User: What surface does this minibinder cover on its target, the ribosomal processing cysteine protease Prp?

Target: MIQSTIKRNQDQFSLIVTGHAGFNDYGRDIVCAAVSILLEHTANHLANAVVKDDGIRYELKAVITDNVDQAFVLALKDTLCLISGSYPKNLSVSVEG

Starting binder, 82 residues: DSRRAFERRVREQIQDVYDAIDYRLKAMERAGGYDQRAMNRVKAQRDKVERMLREGADADDIMNNAAALAVMFIKFDRAERQ

Co-folded model of the target and the binder:
Amino acid sequence: MIQSTIKRNQDQFSLIVTGHAGFNDYGRDIVCAAVSILLEHTANHLANAVVKDDGIRYELKAVITDNVDQAFVLALKDTLCLISGSYPKNLSVSVEG
Amino acid sequence: DSRRAFERRVREQIQDVYDAIDYRLKAMERAGGYDQRAMNRVKAQRDKVERMLREGADADDIMNNAAALAVMFIKFDRAERQ
Repeated sequence: MIQSTIKRNQDQFSLIVTGHAGFNDYGRDIVCAAVSILLEHTANHLANAVVKDDGIRYELKAVITDNVDQAFVLALKDTLCLISGSYPKNLSVSVEG
Repeated sequence: DSRRAFERRVREQIQDVYDAIDYRLKAMERAGGYDQRAMNRVKAQRDKVERMLREGADADDIMNNAAALAVMFIKFDRAERQ
């Protein structure tokens, strides 16, 4: 199971992702693949994203500076929730703030 | 070289997305009973991503289209479960 926690405090955005998808063992894991590409996409488009990834824990932090940044973090949140709703055994999403 | 590492990671992630969705679509097609028009829309996006990879499109463009493919497939799969 992939566990994700989204925190927002005013302009401070953070996302922590941990765990195993458990959906397919050989890189055909649709949940893991979808989450991975969404995280990379969002990190690439946020103005001030800092990523720390040690292979066990993925951490994305950013200061939301404008409406473009806001749109990307809202889209990421909404899409992770969509995936979790479709695959609740594989992805959990906790939204704080 | 950090740009080169980024592009390698992007290509690997896009290949993973393509492989996972292609595998699932082929399995669903063999099983039958799915909305063919909806499936064809997802297949068209899958084919677009494959073409962009083959033709060496810009990494950001391929990434955007792969993200769209993943979301399209998940929405299709969710609708078929309802």

Advisor: The site is a mostly helical face of Prp, bordered by loops. All structures and binding changes here come from computer predictions, with no laboratory measurement behind them. Each mutant is built on and compared with the best design so far, called the reference.

User: What does A67->V do in the binder's third helix?

Advisor: A67 has no assignable contacts, because the starting binder cannot be placed reliably. With valine, the modelled interface improves greatly, and this mutant becomes the reference. V67 rests against target I37 and H41, suggesting that its branched side chain fills space that alanine leaves empty.

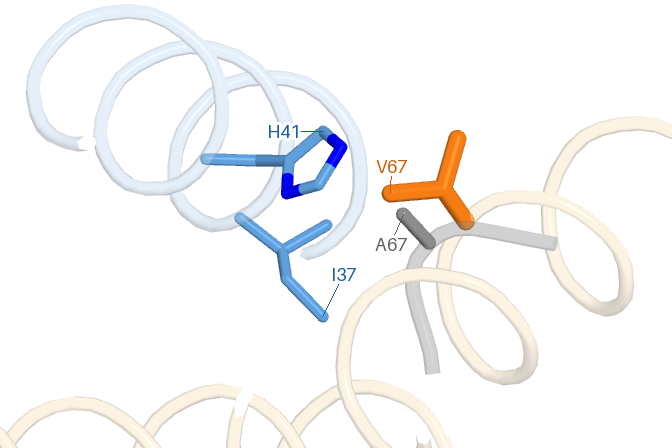
A67->V beside target I37 and H41, with the old side chain gray, the new one orange and target residues blue. Throughout, dashed lines are the polar contacts of just the one model drawn; the text follows the consensus of the predictions, so the two can differ.

User: And D60->T, earlier in that helix?

Advisor: D60 only grazes target H45. The modelled interface improves markedly, so threonine is carried forward. T60 merely brushes target N44 and H45, but elsewhere binder V10 meets target E40, binder M63 meets target N44, and binder N64 hydrogen-bonds to target H45. The benefit may therefore come indirectly, through how the helices settle.

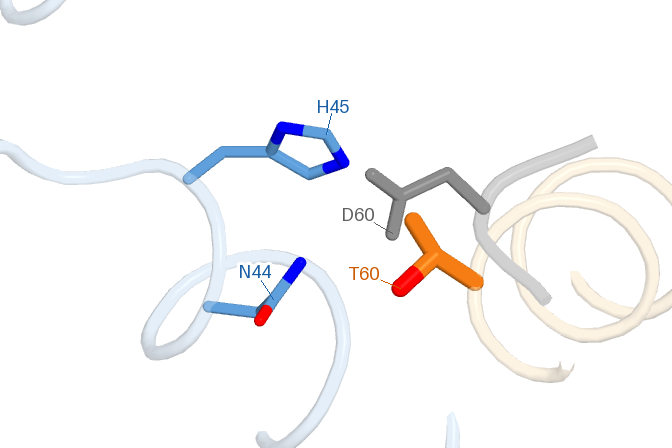
D60->T near target N44 and H45.

User: What about Q13->R, I14->Y, A20->N and Y23->W in the first helix?

Advisor: Q13 lies against target E40, I14 skims target I37, A20 sits on target I30, and Y23 has no consistent partner. The modelled interface deteriorates sharply, leaving no reliable placement. Added bulk, or a polar group beside the hydrophobic I30, could be responsible, but the mutations cannot be separated.

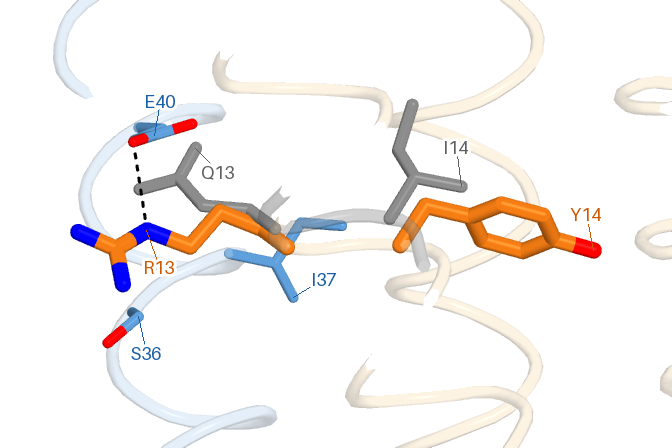
Q13->R and I14->Y with target S36, I37 and E40.

User: How do Q13->L, Y23->A, R78->K and R81->K fare?

Advisor: Q13 contacts target E40, while Y23 lacks a steady contact. In the third helix, R78 leans on target S86, and R81 hydrogen-bonds to that serine's backbone and lies against target Y87. There is a large deterioration in the modelled interface. L13 touches target S36, I37 and E40, A23 stays free, and K78 still reaches target S86. However, K81 loses the hydrogen bond and scarcely meets target Y87, and binder V10 leaves target E40. Losing arginine's reach at position 81 is one plausible contributor.

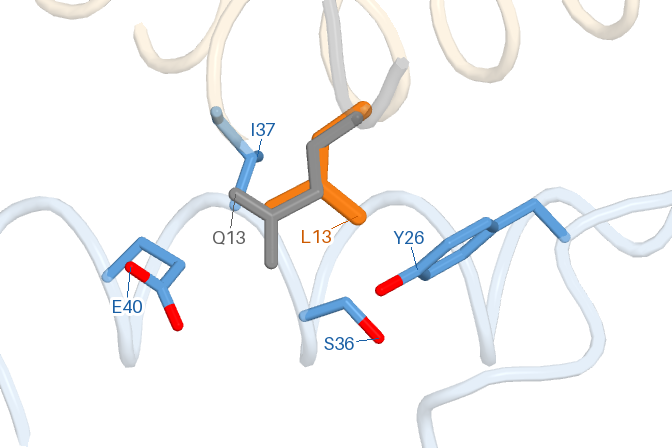
Q13->L among target Y26, S36, I37 and E40.

User: What happens with M63->L alone?

Advisor: From the third helix, M63 spans target I37, E40, H41 and N44. The modelled interface deteriorates substantially. Leucine keeps these contacts except N44, so its shorter, branched shape may fit less well in this particular reference.

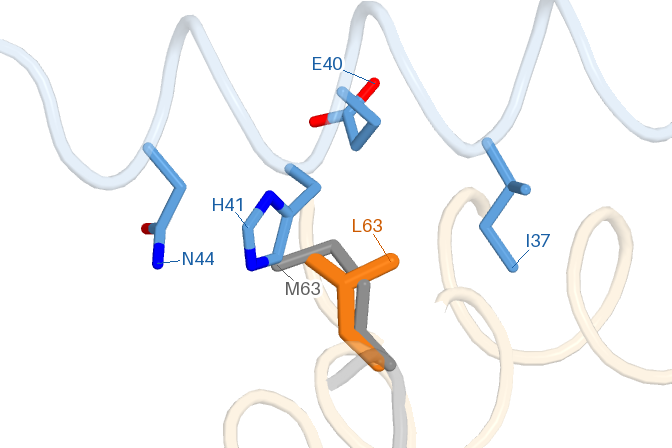
M63->L facing target I37, E40, H41 and N44.

User: And A66->W, one turn along?

Advisor: A66 lightly touches target I37. With tryptophan the modelled interface deteriorates severely, and the binder's position becomes uncertain. There is probably too little room between the helices for so large a ring.

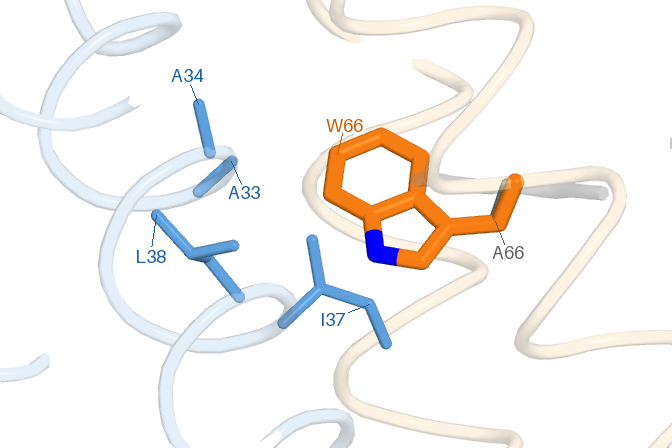
A66->W, superimposed on the earlier design's pose, near target A33, A34, I37 and L38.

User: What comes of V17->W, Y23->W, D77->L and R81->N?

Advisor: V17 nestles against target A33 and I37, and Y23 has no regular contact. D77 hydrogen-bonds to target Y87, while R81 touches that ring and bonds to the target's S86 backbone. The modelled interface deteriorates greatly, and no dependable arrangement emerges. Crowding at position 17 and removal of the hydrogen-bonding groups are both possible causes.

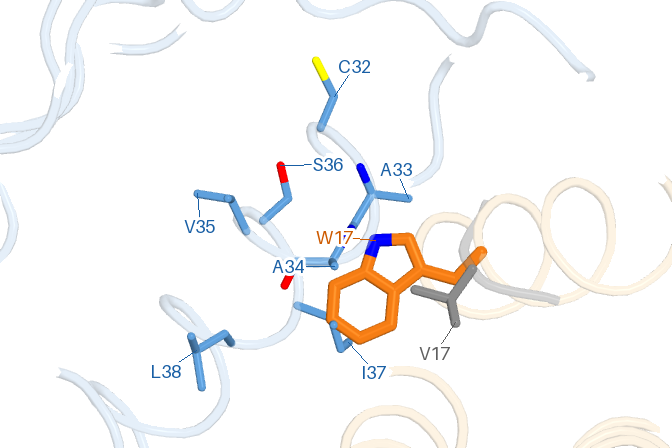
V17->W, overlaid on the earlier design's pose, beside target C32 through L38.

User: What about I14->S, T60->D, M63->L and F73->Y?

Advisor: I14 grazes target I37, and T60 grazes target N44 and H45. M63 covers target I37, E40, H41 and N44, and F73, further along the third helix, rests on target I30. The modelled interface improves, and all four mutations enter the reference.

S14 and Y73 keep their predecessors' contacts, D60 hydrogen-bonds to target N44, and L63 now reaches everything methionine does. Binder A66 settles onto target I37, although binder V10, N64 and R78 lose their respective interactions with target E40, H45 and S86. Aspartate at 60 and leucine at 63 each fare much worse in the earlier single comparisons, so their effects seem to depend on the surrounding sequence. No one mutation can take the credit.

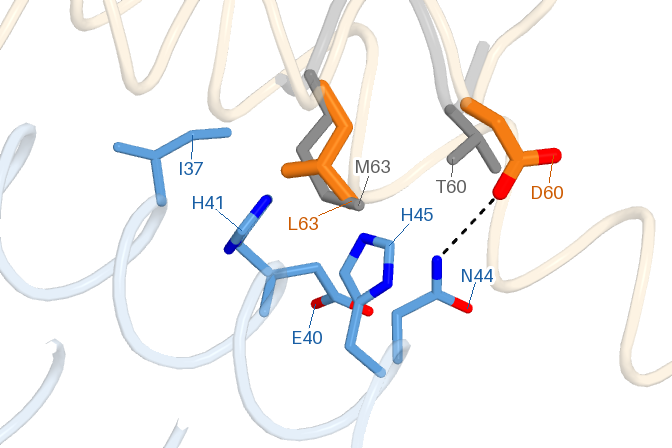
M63->L and T60->D along target I37, E40, H41, N44 and H45.

User: How does the mutant with D16->S, I21->M, R24->I and R78->Y compare?

Advisor: I21 and R24 both lie against target I30. D16 brushes target G27 and A33, and R78 brushes target L82 and S86. The modelled interface deteriorates heavily, with no trustworthy placement. Disturbed packing around target I30 may contribute, though there are no new contacts to confirm that.

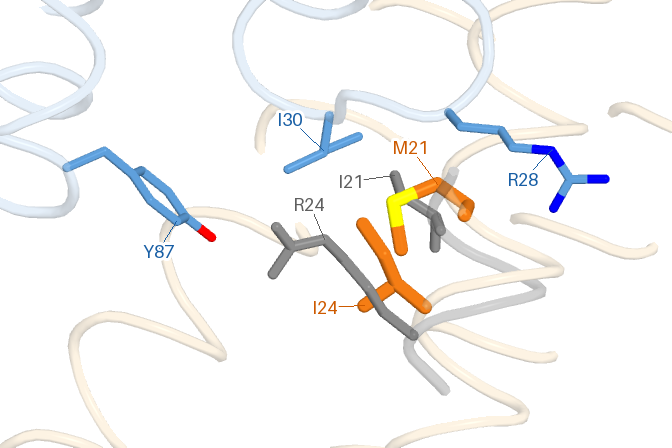
R24->I and I21->M near target R28, I30 and Y87.

User: What does V67->I do?

Advisor: V67 sits against target I37 and H41. Adding a carbon makes the modelled interface deteriorate, even though I67 keeps both partners and also reaches target L38. Together with the alanine result, this suggests a snug space that valine fills and isoleucine overfills.

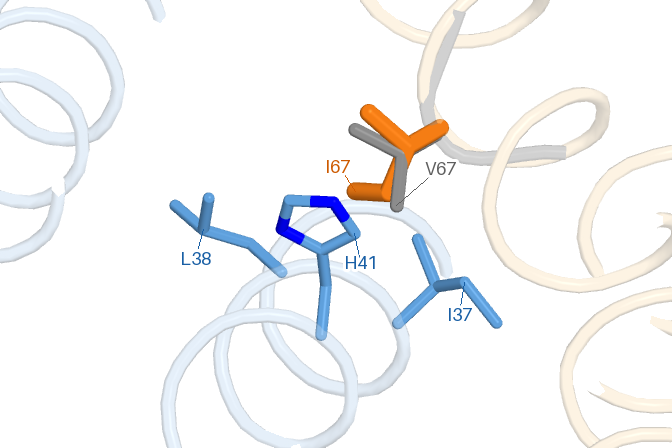
V67->I against target I37, L38 and H41.

User: And A20->V in the first helix?

Advisor: A20 contacts target R28 and I30. The modelled interface is essentially unchanged, so the reference keeps alanine. V20 additionally touches G27 and D29 in the target's loop, while binder Q13 loses target S36. The gains and loss may offset each other.

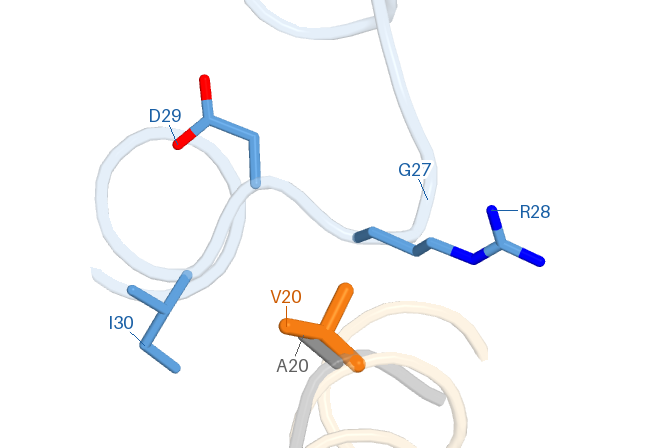
A20->V beside target G27, R28, D29 and I30.

User: What follows from A38->G, D60->R, L63->H and V71->I?

Advisor: A38, in the binder's second helix, has no stable target contact. D60 hydrogen-bonds to target N44, L63 spans target I37, E40, H41 and N44, and V71 skims target T79 and L82. The modelled interface deteriorates by a wide margin.

G38 stays free, R60 only grazes target N44, and I71 rests on target T79. H63 bonds to the backbone of target I37 but no longer reaches N44. Binder Q13 trades target S36 and its hydrogen bond to E40 for contact with I37, which binder A66 loses. Polar histidine may unsettle this central patch, but its effect is not isolated.

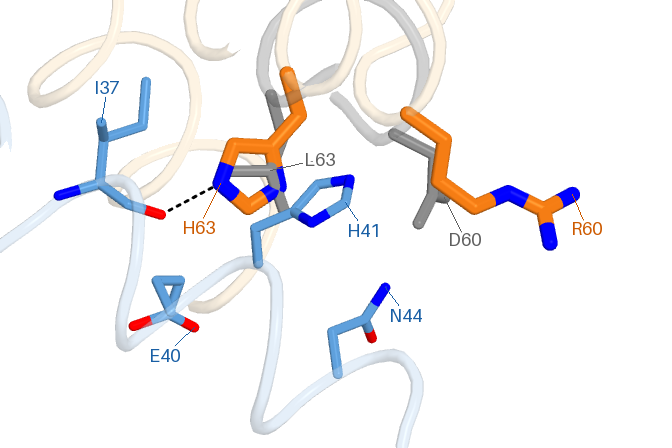
L63->H and D60->R with target I37, E40, H41 and N44.

User: What about I21->V, E50->R, D60->R and N64->S?

Advisor: I21 touches target I30, and E50 in the second helix has no steady partner. D60 and N64 hydrogen-bond to target N44 and H41, respectively. The modelled interface holds about level, and the reference stays. R50 remains free, while only glancing contacts link V21 to target I30, R60 to target N44, and S64 to target H41 and H45. Binder L63 also loses target N44. Those hydrogen bonds appear dispensable here, though the contacts reveal nothing that compensates.

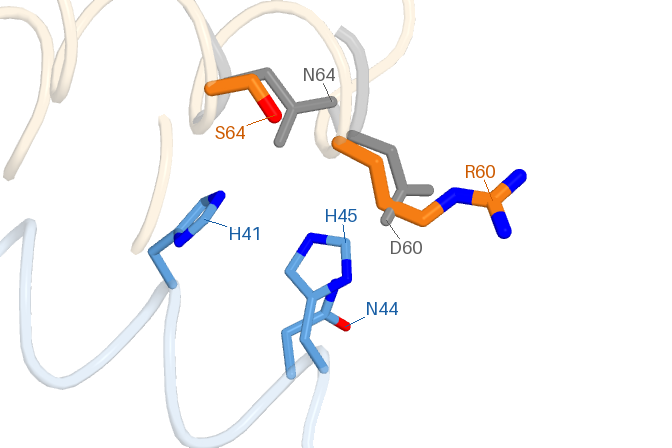
N64->S and D60->R near target H41, N44 and H45.

User: How does R9->Q fare, early in the first helix?

Advisor: R9 lies against target E40 and forms a salt bridge with it. With glutamine, the modelled interface deteriorates. Q9 still touches and hydrogen-bonds to that glutamate, but binder Q13 loses its own bond to it, along with its contact with target S36. A neutral amide probably cannot replace the charge pairing.

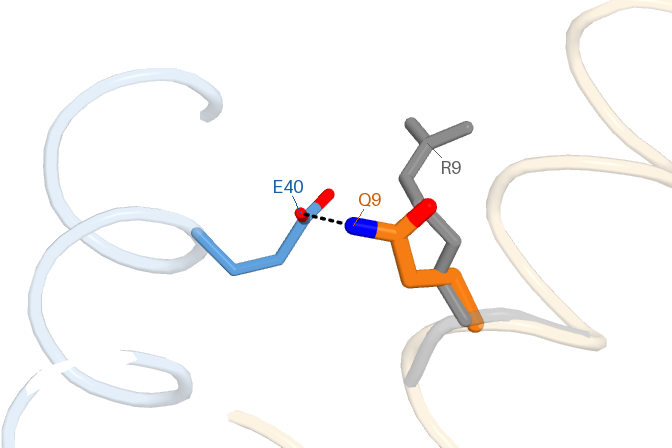
R9->Q opposite target E40.

User: And D77->R, late in the third helix?

Advisor: D77 forms a hydrogen bond with target Y87. The modelled interface deteriorates steeply. R77 finds no lasting partner, and binder I74 also loses contact with the tyrosine. Aspartate, a short hydrogen-bond acceptor, likely holds this end of the helix where its hydrophobic neighbour can pack.

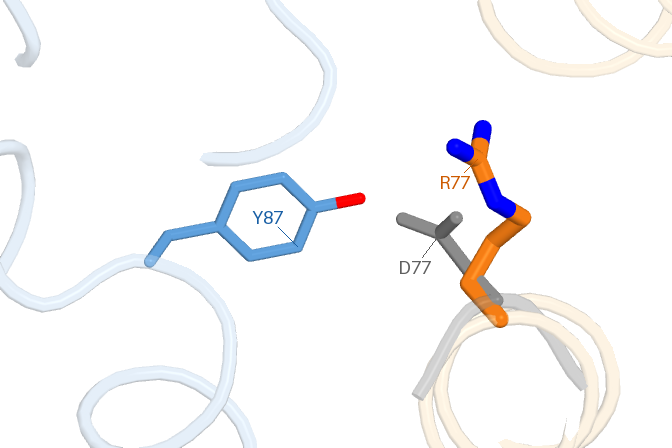
D77->R beside target Y87.

User: What happens with D16->N, D19->L, A20->M and L63->K?

Advisor: D16 brushes target G27 and A33, D19 brushes target G27, and A20 meets target R28 and I30. L63 covers target I37, E40, H41 and N44. The modelled interface deteriorates drastically, and the binder sits differently. N16 now touches target L74 and hydrogen-bonds to target D78, L19 has no steady partner, and M20 meets target F72 and A75. K63 lies along target L82, G85 and S86, bonding to the G85 backbone. The cost of burying lysine's charge might drive the move, but the other mutations could contribute.

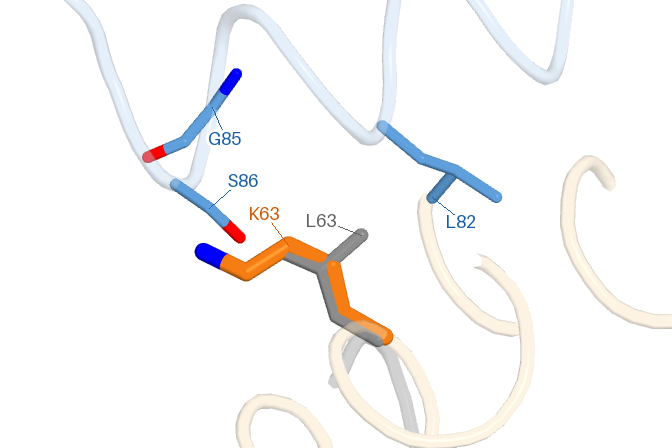
L63->K, with the old binder superimposed on the new pose, near target L82, G85 and S86.

User: What does V17->L do?

Advisor: V17 contacts target A33 and I37. The modelled interface shows little change, and valine stays in the reference. L17 keeps target A33 and exchanges I37 for A34, apparently swapping one hydrophobic contact for a comparable one.

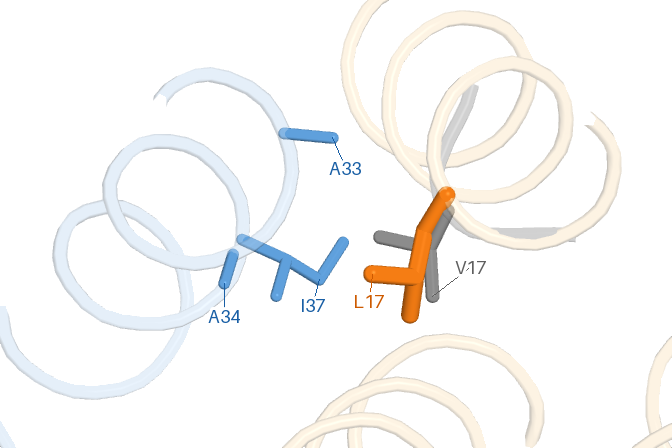
V17->L facing target A33, A34 and I37.

User: And R24->Y?

Advisor: Binder R24 lies on target I30. The modelled interface deteriorates with this mutation. The tyrosine keeps that contact and adds hydrogen bonds to target N24 and the backbone of target R28, so the contacts do not explain the decline.

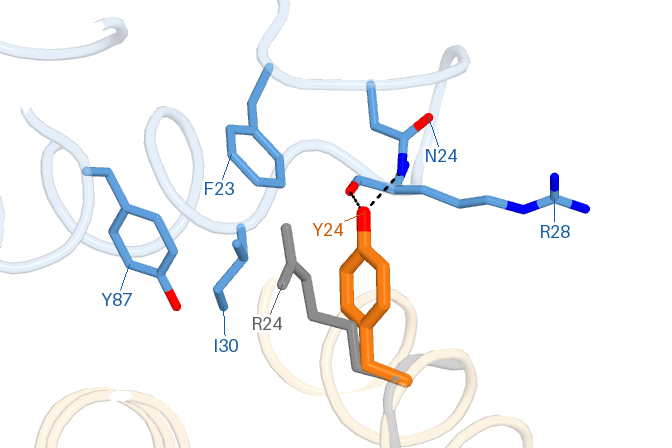
R24->Y among target F23, N24, R28, I30 and Y87.

User: Which design ranks best overall?

Advisor: It is the reference carrying I14->S, M63->L, A67->V and F73->Y, with position 60 back at its starting aspartate. Its modelled interface improves greatly over the start and is predicted with confidence.

Best design: DSRRAFERRVREQSQDVYDAIDYRLKAMERAGGYDQRAMNRVKAQRDKVERMLREGADADDILNNAVALAVMYIKFDRAERQ

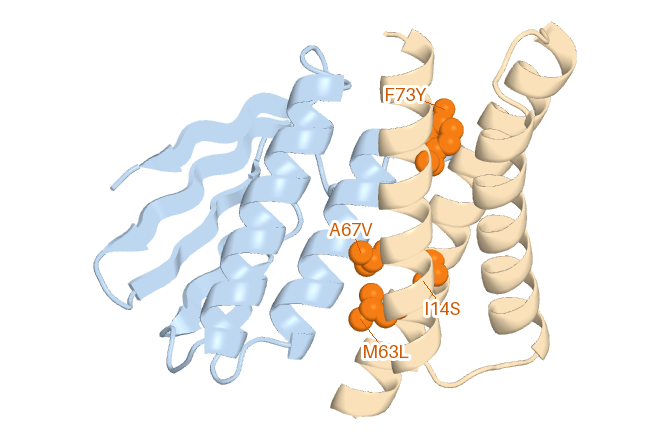
The whole final complex, with the target pale blue, the binder pale orange and side chains that differ from the start as orange spheres.

User: What does this target want from a binder?

Advisor: The predictions favor two helices laying compact hydrophobic side chains over target I30, A33, I37 and H41. Valine at binder position 67 is the clearest preference, ahead of both alanine and isoleucine. Position 63 suits methionine or leucine depending on the surrounding sequence, 17 accepts valine or leucine, 20 accepts alanine or valine, and 66 is probably best kept small.

Around that core, they favor binder R9 pairing with target E40 and binder D77 hydrogen-bonding to target Y87. The best model also has binder Q13 bonding to target E40, binder I74 against target L82, I83 and Y87, and binder R81 bonding to the target's S86 backbone, although no mutant isolates their contributions.

The predictions argue against tryptophan at binder position 66, arginine at 77, glutamine at 9 and tyrosine at 24. Polar or charged residues at 63 also look unfavorable, though that evidence comes only from combined mutations.